Side-chain replacements in a minibinder against a bacterial acyltransferase

The target is a bacterial phospholipid/glycerol acyltransferase domain-containing protein, or possibly one domain of it. Its site consists of a helix near the N-terminus and a neighboring loop, facing a helical minibinder of 92 residues.

Target sequence: MILTSNNLVYKAVYHGARAFAEVFSTLEVEGWENVPNGACIFASNHQSMLDPPLIGSCLPREISFIARRSLFDNPVFGAVIRSCHSIPVDRGEADIGAIRVALAALAQGRGLLIFPEGTRSADGVIGEAKAGAGLLACKSGAPVVPIHIRGARDVLPRGAFFPVGGARVRVRFGRALGPADYDPGEGVAGRTMEASRRILEAIKALPDSQDLGL

Starting binder sequence: PSEAEREHQRRVRVYFRFFRKLFDATLRSKSEVVEAYRNGELTEEEYRGDMRFLRAFMKFAANIAMGLLKDDPGAQRGMERMYQYHKALLNS

Co-folded model of the target and the binder:
Amino acid sequence: MILTSNNLVYKAVYHGARAFAEVFSTLEVEGWENVPNGACIFASNHQSMLDPPLIGSCLPREISFIARRSLFDNPVFGAVIRSCHSIPVDRGEADIGAIRVALAALAQGRGLLIFPEGTRSADGVIGEAKAGAGLLACKSGAPVVPIHIRGARDVLPRGAFFPVGGARVRVRFGRALGPADYDPGEGVAGRTMEASRRILEAIKALPDSQDLGL
Amino acid sequence: PSEAEREHQRRVRVYFRFFRKLFDATLRSKSEVVEAYRNGELTEEEYRGDMRFLRAFMKFAANIAMGLLKDDPGAQRGMERMYQYHKALLNS
């Protein structure tokens, strides 16, 4: 996988994440052929703070991320993640400014990583969807690439400063969903929440194709 | 050697592998910045800024590595040698 980028900060984070994953874990990437070249929404389950850099490091181009506004409070760290196209968002409420920036990034052809759950899973089990993913999908009409990531929680086990190796991280890209797949239609009550649920179900379905005993 | 010493040495080797990858990536980025400048794609100010960033990144990574190796002065010396080798290439 070769990253095409002129952004030195992005490249440093990208290669740092790749080196970290390669040295401290076994990284397996499946379904890379499903990733479209243009604007798309990457929708993933969320289990670790490592999920965004690990997923981003699997792609051959720069993408945008959604990040809590509090992560921007440190001026150095905030400058780094802003240079990596992180879009600050306020917790708990619709953030019209963040939505506009995200839609503009999609309109410019950029990929955007979101987590339909809105928060990290406490036990690794995929939780309930939040409306934000569906809102972005329905307003943009962009393809949605479901992603299932597992094993990222195991890279730094509780109580360990240094992983001993043997953690397996798997990033699986699924077939892209179009509006016909995720959008229940204009005028439908709960449209964006239903779209989010459909996207999350596509994420959940990815691991099941690998459990056929083969 | 004890099991604890073998585990420590394994950890040290993994740290060296990780930071070598970071230093090598920095040198690849340097080559790209130099080529872009030679091709007229960067102003002199942009070139100098990019080179300052690369030097700062490599130093930052080296400082983290020295902290991780604080209890092993021999490993610290080896890491310092590796850093100095890559730094010389970065500045060449």

The target helix offers Leu8, Val9 and Ala12 at one end and Ala19, Phe20, Val23 and Phe24 at the other, with polar Lys11, His15 and Glu22 alongside. The loop contributes Phe162. All structures and outcomes here are computed predictions, not measurements. Each variant is built on and compared with the baseline, the best design so far.

1. The first variant puts leucine in place of Val14, which rests against target Val23 and Phe24 from the binder's first helix. The predicted call: far better. Leu14 meets the same residues, and its longer reach probably fills this hydrophobic patch more snugly. It joins the baseline.

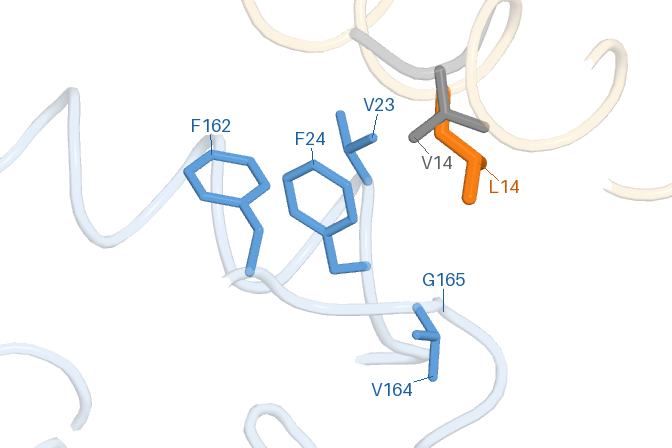
Leucine in place of Val14 near target Val23, Phe24 and Phe162, with the old side chain gray, the new one orange and target residues blue. Here and below, any dashes link polar atoms that lie close in one sampled model; the discussion ignores those that don't recur across predictions.

2. Tyrosine goes in place of Ala25, a first-helix residue touching target His15. Once this variant is considered, binding is expected to decrease relative to the baseline. Tyr25 hydrogen-bonds to target His15 and reaches Arg18, Ala19 and Glu22, but the binder sits differently. The ring may gain its contacts by disturbing the wider fit, and Ala25 stays.

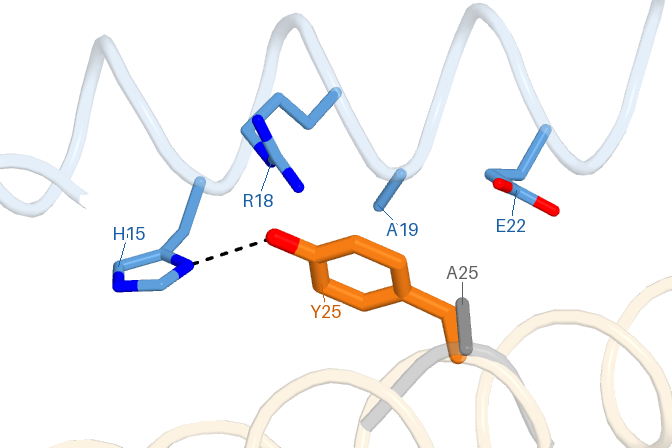
Tyrosine in place of Ala25 near target His15, Arg18, Ala19 and Glu22, with the old binder laid onto the new pose.

3. This variant has tryptophan in place of Phe53, which covers target Leu8, Val9 and Ala12 from the second helix. Its predicted classification is affinity-enhancing. Trp53 keeps those partners, and in this setting its broader ring may cover them more fully. It is carried forward.

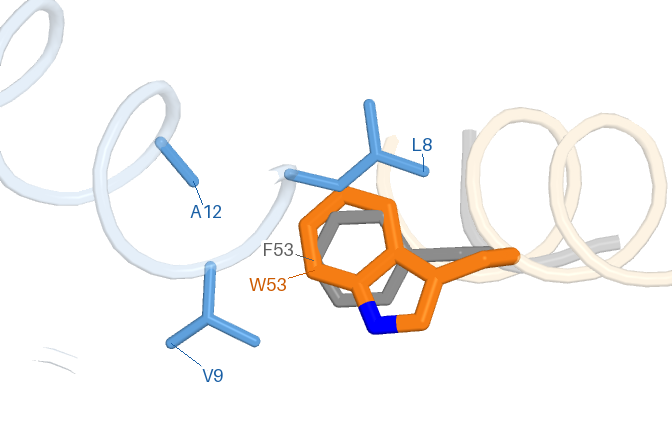
Tryptophan in place of Phe53 beside target Leu8, Val9 and Ala12.

4. Isoleucine goes in place of Thr26, leucine in place of Arg28 and phenylalanine in place of Trp53. On the first helix, Thr26 has no lasting target contact and Arg28 grazes target His15; Trp53 covers target Leu8, Val9 and Ala12. If the binder takes on these replacements, its engagement is predicted to be impaired. Ile26 and Leu28 find no stable partner, while Phe53 keeps the same ones. The smaller ring could contribute, but no replacement is isolated. The baseline stands.

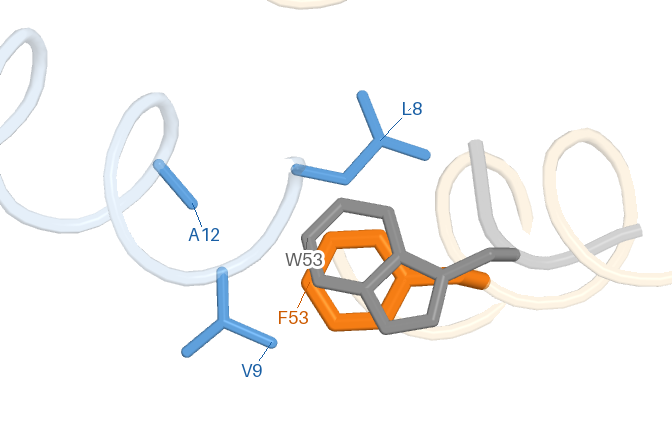
Phenylalanine in place of Trp53 beside target Leu8, Val9 and Ala12.

5. Leucine goes in place of Met58, a second-helix residue without a consistent target contact. The computed call: essentially no difference. Leu58 has none either, which probably explains why this conservative exchange matters little. Met58 stays.

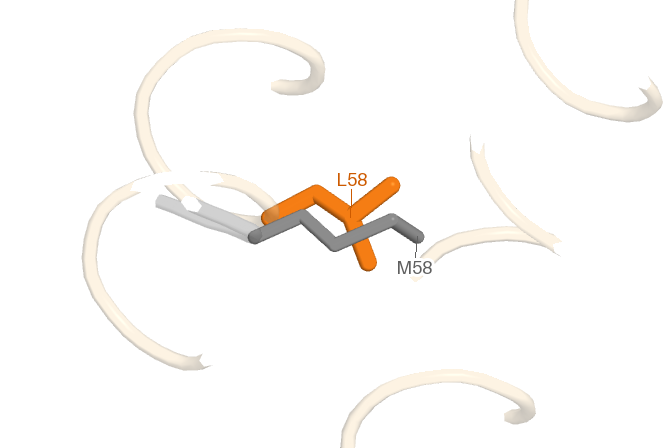
Leucine in place of Met58, with no target residue near enough to draw.

6. This variant combines leucine in place of Phe18, tryptophan in place of Phe57 and valine in place of Leu68. Phe18, on the first helix, lies against target Ala19, Phe20, Val23 and Phe24; on the second, Phe57 meets target Ala12 and Leu68 meets target Phe162. Binding is expected to fall far below the baseline. No reliable placement emerges, so new contacts cannot be read. Losing the central ring or crowding position 57 might be responsible. Nothing is kept.

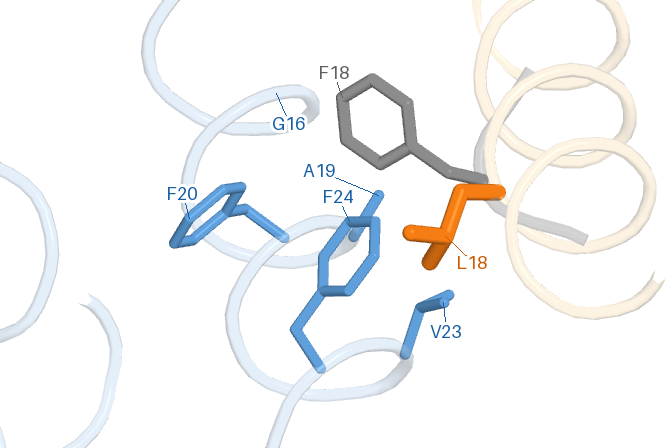
Leucine in place of Phe18, laid onto the earlier pose near target Ala19, Phe20, Val23 and Phe24.

7. Methionine goes in place of Asp50, which touches target Leu8 from the second helix. The predicted classification is strongly affinity-reducing. Met50 still touches that leucine, an apparently suitable hydrophobic partner, so the contacts do not explain the loss. Asp50 stays.

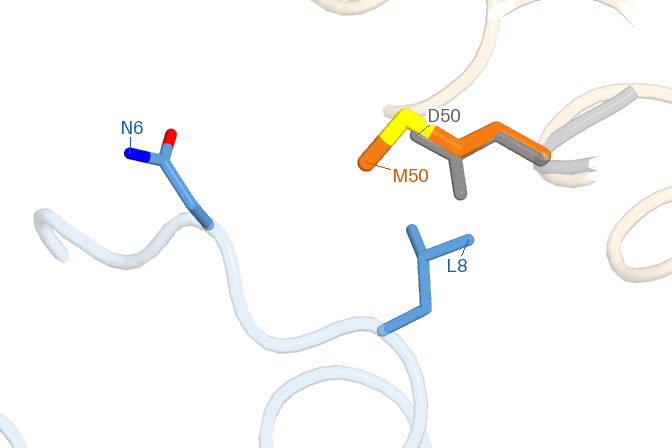
Methionine in place of Asp50 near target Asn6 and Leu8.

8. Leucine goes in place of Tyr15, methionine in place of Ser29 and asparagine in place of Phe57. On the first helix, Tyr15 brushes target Phe24 and Phe162, and Ser29 brushes target Leu8 and Lys11; Phe57 rests on target Ala12. If the binder takes these on, its modelled engagement will likely be enhanced. Met29 lies across target Leu8, Lys11, Ala12 and His15, while Asn57 only skims Ala12. Leu15 settles against target Phe162, as do binder Arg11 and Leu14. Fuller packing at both ends of the site may explain the gain, though the credit cannot be divided. All three enter the baseline.

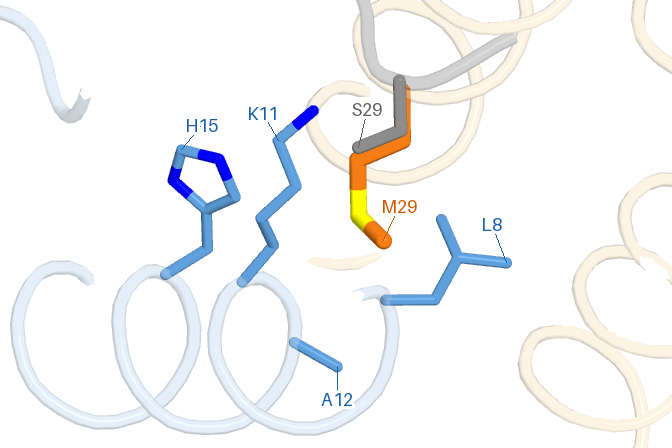
Methionine in place of Ser29 near target Leu8, Lys11, Ala12 and His15.

9. This variant has phenylalanine in place of Leu14, lysine in place of Ala25 and serine in place of Glu32, all on the first helix. Leu14 contacts target Val23, Phe24 and Phe162, Ala25 touches target His15, and Glu32 forms a salt bridge with target Lys11. The predicted call: far worse. The binder's position becomes uncertain. Crowding by the larger side chains and removal of the bridging charge are both plausible causes. The baseline is unchanged.

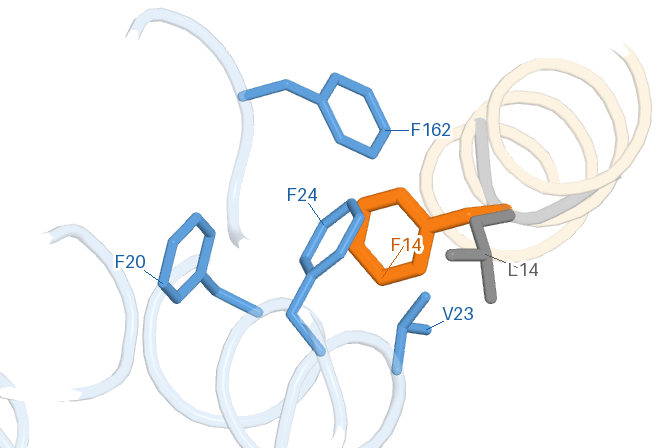
Phenylalanine in place of Leu14, laid onto the earlier pose near target Phe20, Val23, Phe24 and Phe162.

10. Tryptophan goes in place of Arg17, which leans on target Val23 from the first helix. With this variant, binding is expected to decrease sharply. Trp17 keeps that contact, but binder Leu14 loses target Phe162, suggesting that the rigid ring disturbs nearby packing. Arg17 stays.

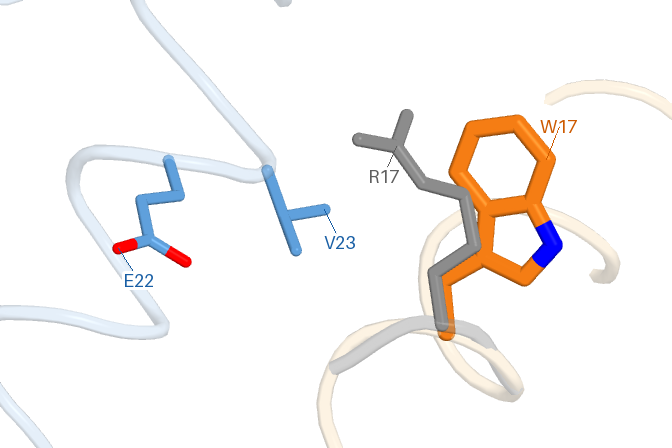
Tryptophan in place of Arg17 beside target Glu22 and Val23.

11. Phenylalanine in place of Trp53 is now tried alone, at the contact with target Leu8, Val9 and Ala12. The predicted classification is roughly affinity-neutral. Phe53 retains those partners, although binder Met29 loses target Leu8. Tryptophan's earlier advantage seems to depend on its surroundings, perhaps because Met29 now shares this patch. The baseline keeps Trp53.

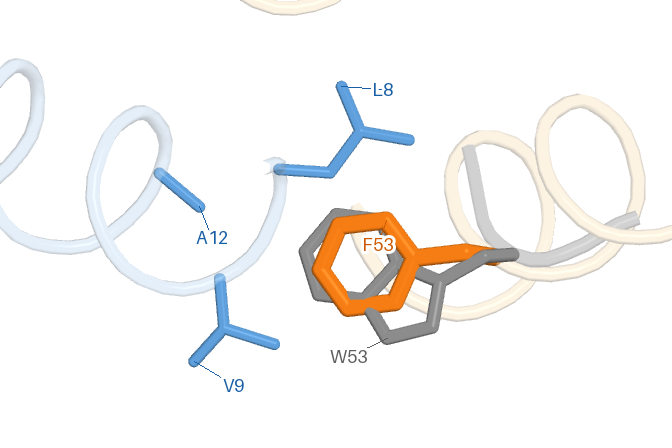
Phenylalanine in place of Trp53 near target Leu8, Val9 and Ala12.

12. Arginine goes in place of Glu32, the salt-bridge partner of target Lys11. If the binder takes on this replacement, its engagement is predicted to be severely impaired. No dependable bound arrangement is found. Reversing the charge probably turns attraction to the lysine into repulsion. Glu32 stays.

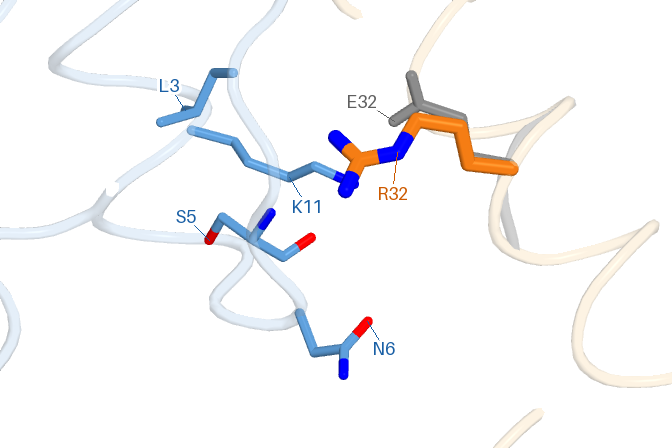
Arginine in place of Glu32, laid onto the earlier pose near target Leu3, Ser5, Asn6 and Lys11.

13. Phenylalanine goes in place of Trp53, alanine in place of Gly78 and lysine in place of Ala88. Trp53 covers target Leu8, Val9 and Ala12; the others sit on the third helix without persistent target contacts. The computed call: about the same. Phe53 covers the same patch, and Ala78 and Lys88 remain unengaged. Target Leu8 loses binder Met29 but gains binder Val33, possibly an even trade. Nothing is carried forward.

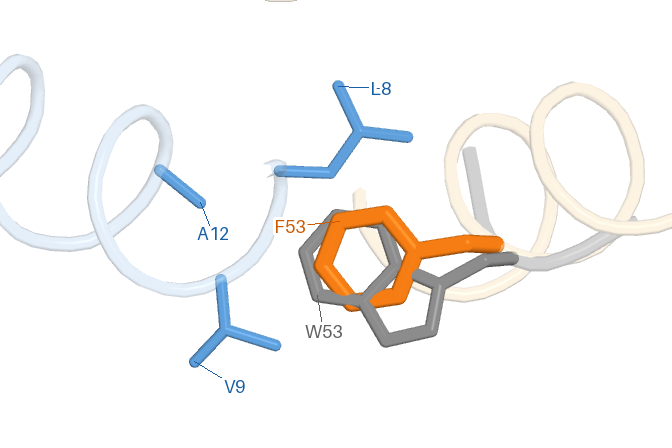
Phenylalanine in place of Trp53, with target Leu8, Val9 and Ala12.

14. This variant puts alanine in place of Met29, serine in place of Asp50 and arginine in place of Trp53. All three old residues touch target Leu8; Met29 also spans target Lys11, Ala12 and His15, and Trp53 covers target Val9 and Ala12. The predicted classification is strongly affinity-reducing. Ala29 has no lasting contact, Ser50 only grazes target Leu8, and Arg53 reaches target Leu8 and Val9 but not Ala12. Although binder Leu54 gains target Leu8, thinner hydrophobic cover probably accounts for the combined loss. The baseline holds.

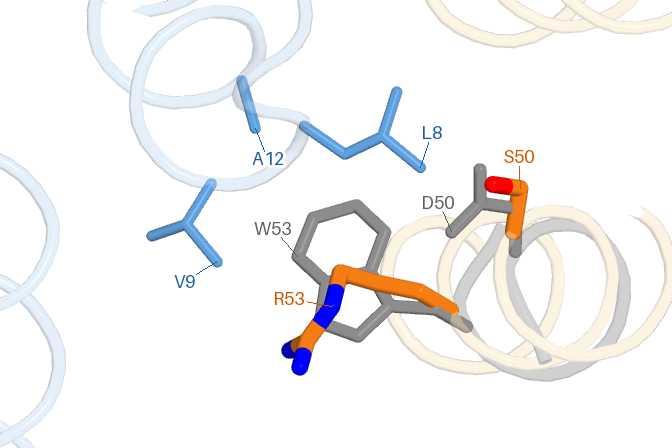
Arginine in place of Trp53 and serine in place of Asp50 near target Leu8, Val9 and Ala12.

15. Arginine goes in place of Met29, which spans target Leu8, Lys11, Ala12 and His15. If the binder takes this on, its engagement is expected to be greatly impaired. It can no longer be placed with confidence. A positive charge likely sits poorly on a largely nonpolar patch beside a lysine. Met29 stays.

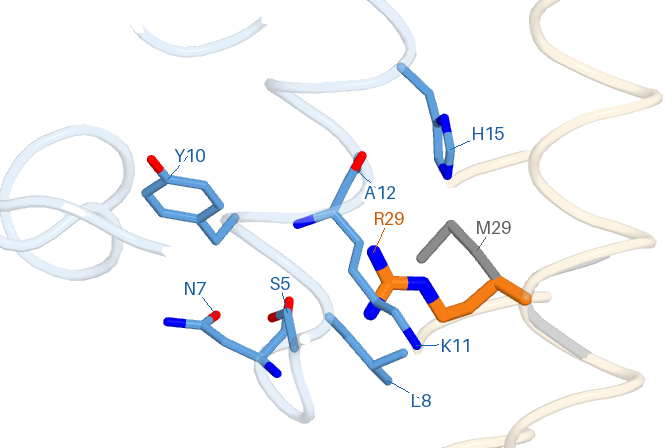
Arginine in place of Met29, laid onto the earlier pose near target Leu8, Lys11, Ala12 and His15.

The best design overall is variant 8, which differs from the start by Leu14, Leu15, Met29, Trp53 and Asn57. Its interface is confidently modelled, and it is predicted to bind far better than the starting binder.

Final binder sequence: PSEAEREHQRRVRLLFRFFRKLFDATLRMKSEVVEAYRNGELTEEEYRGDMRWLRANMKFAANIAMGLLKDDPGAQRGMERMYQYHKALLNS

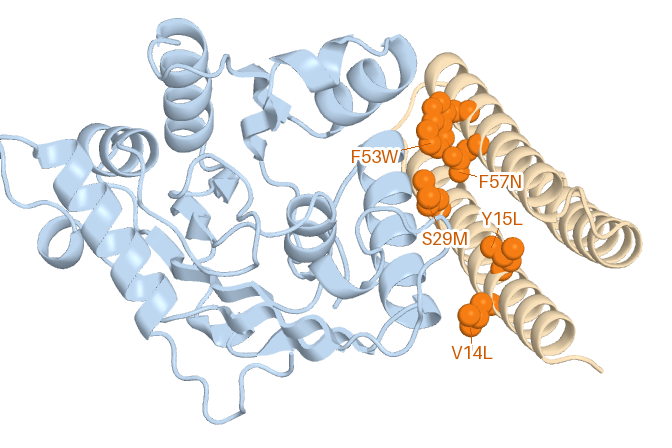
The final complex, with the target pale blue, the binder pale orange and side chains that differ from the start as orange spheres.

Against this target, the predictions favor well-fitted hydrophobic side chains at both ends of the site. At one end, binder Leu14 and Phe18 cover target Val23 and Phe24, with leucine much preferred to valine at position 14, while binder Arg11, Leu14 and Leu15 meet target Phe162. At the other, they favor methionine at binder position 29 and an aromatic ring at 53 over target Leu8 and Ala12. Tryptophan and phenylalanine serve about equally at 53 in the final setting. Between the ends, a small residue at binder position 25 suits target His15, and binder Glu32 and Lys21 supply complementary charges to target Lys11 and Glu22.

The predictions disfavor arginine at binder position 29 or 32, near target Lys11, as well as tyrosine at 25, tryptophan in place of Arg17 and methionine in place of Asp50. Added bulk or hydrophobicity is not enough, even beside a nonpolar target residue.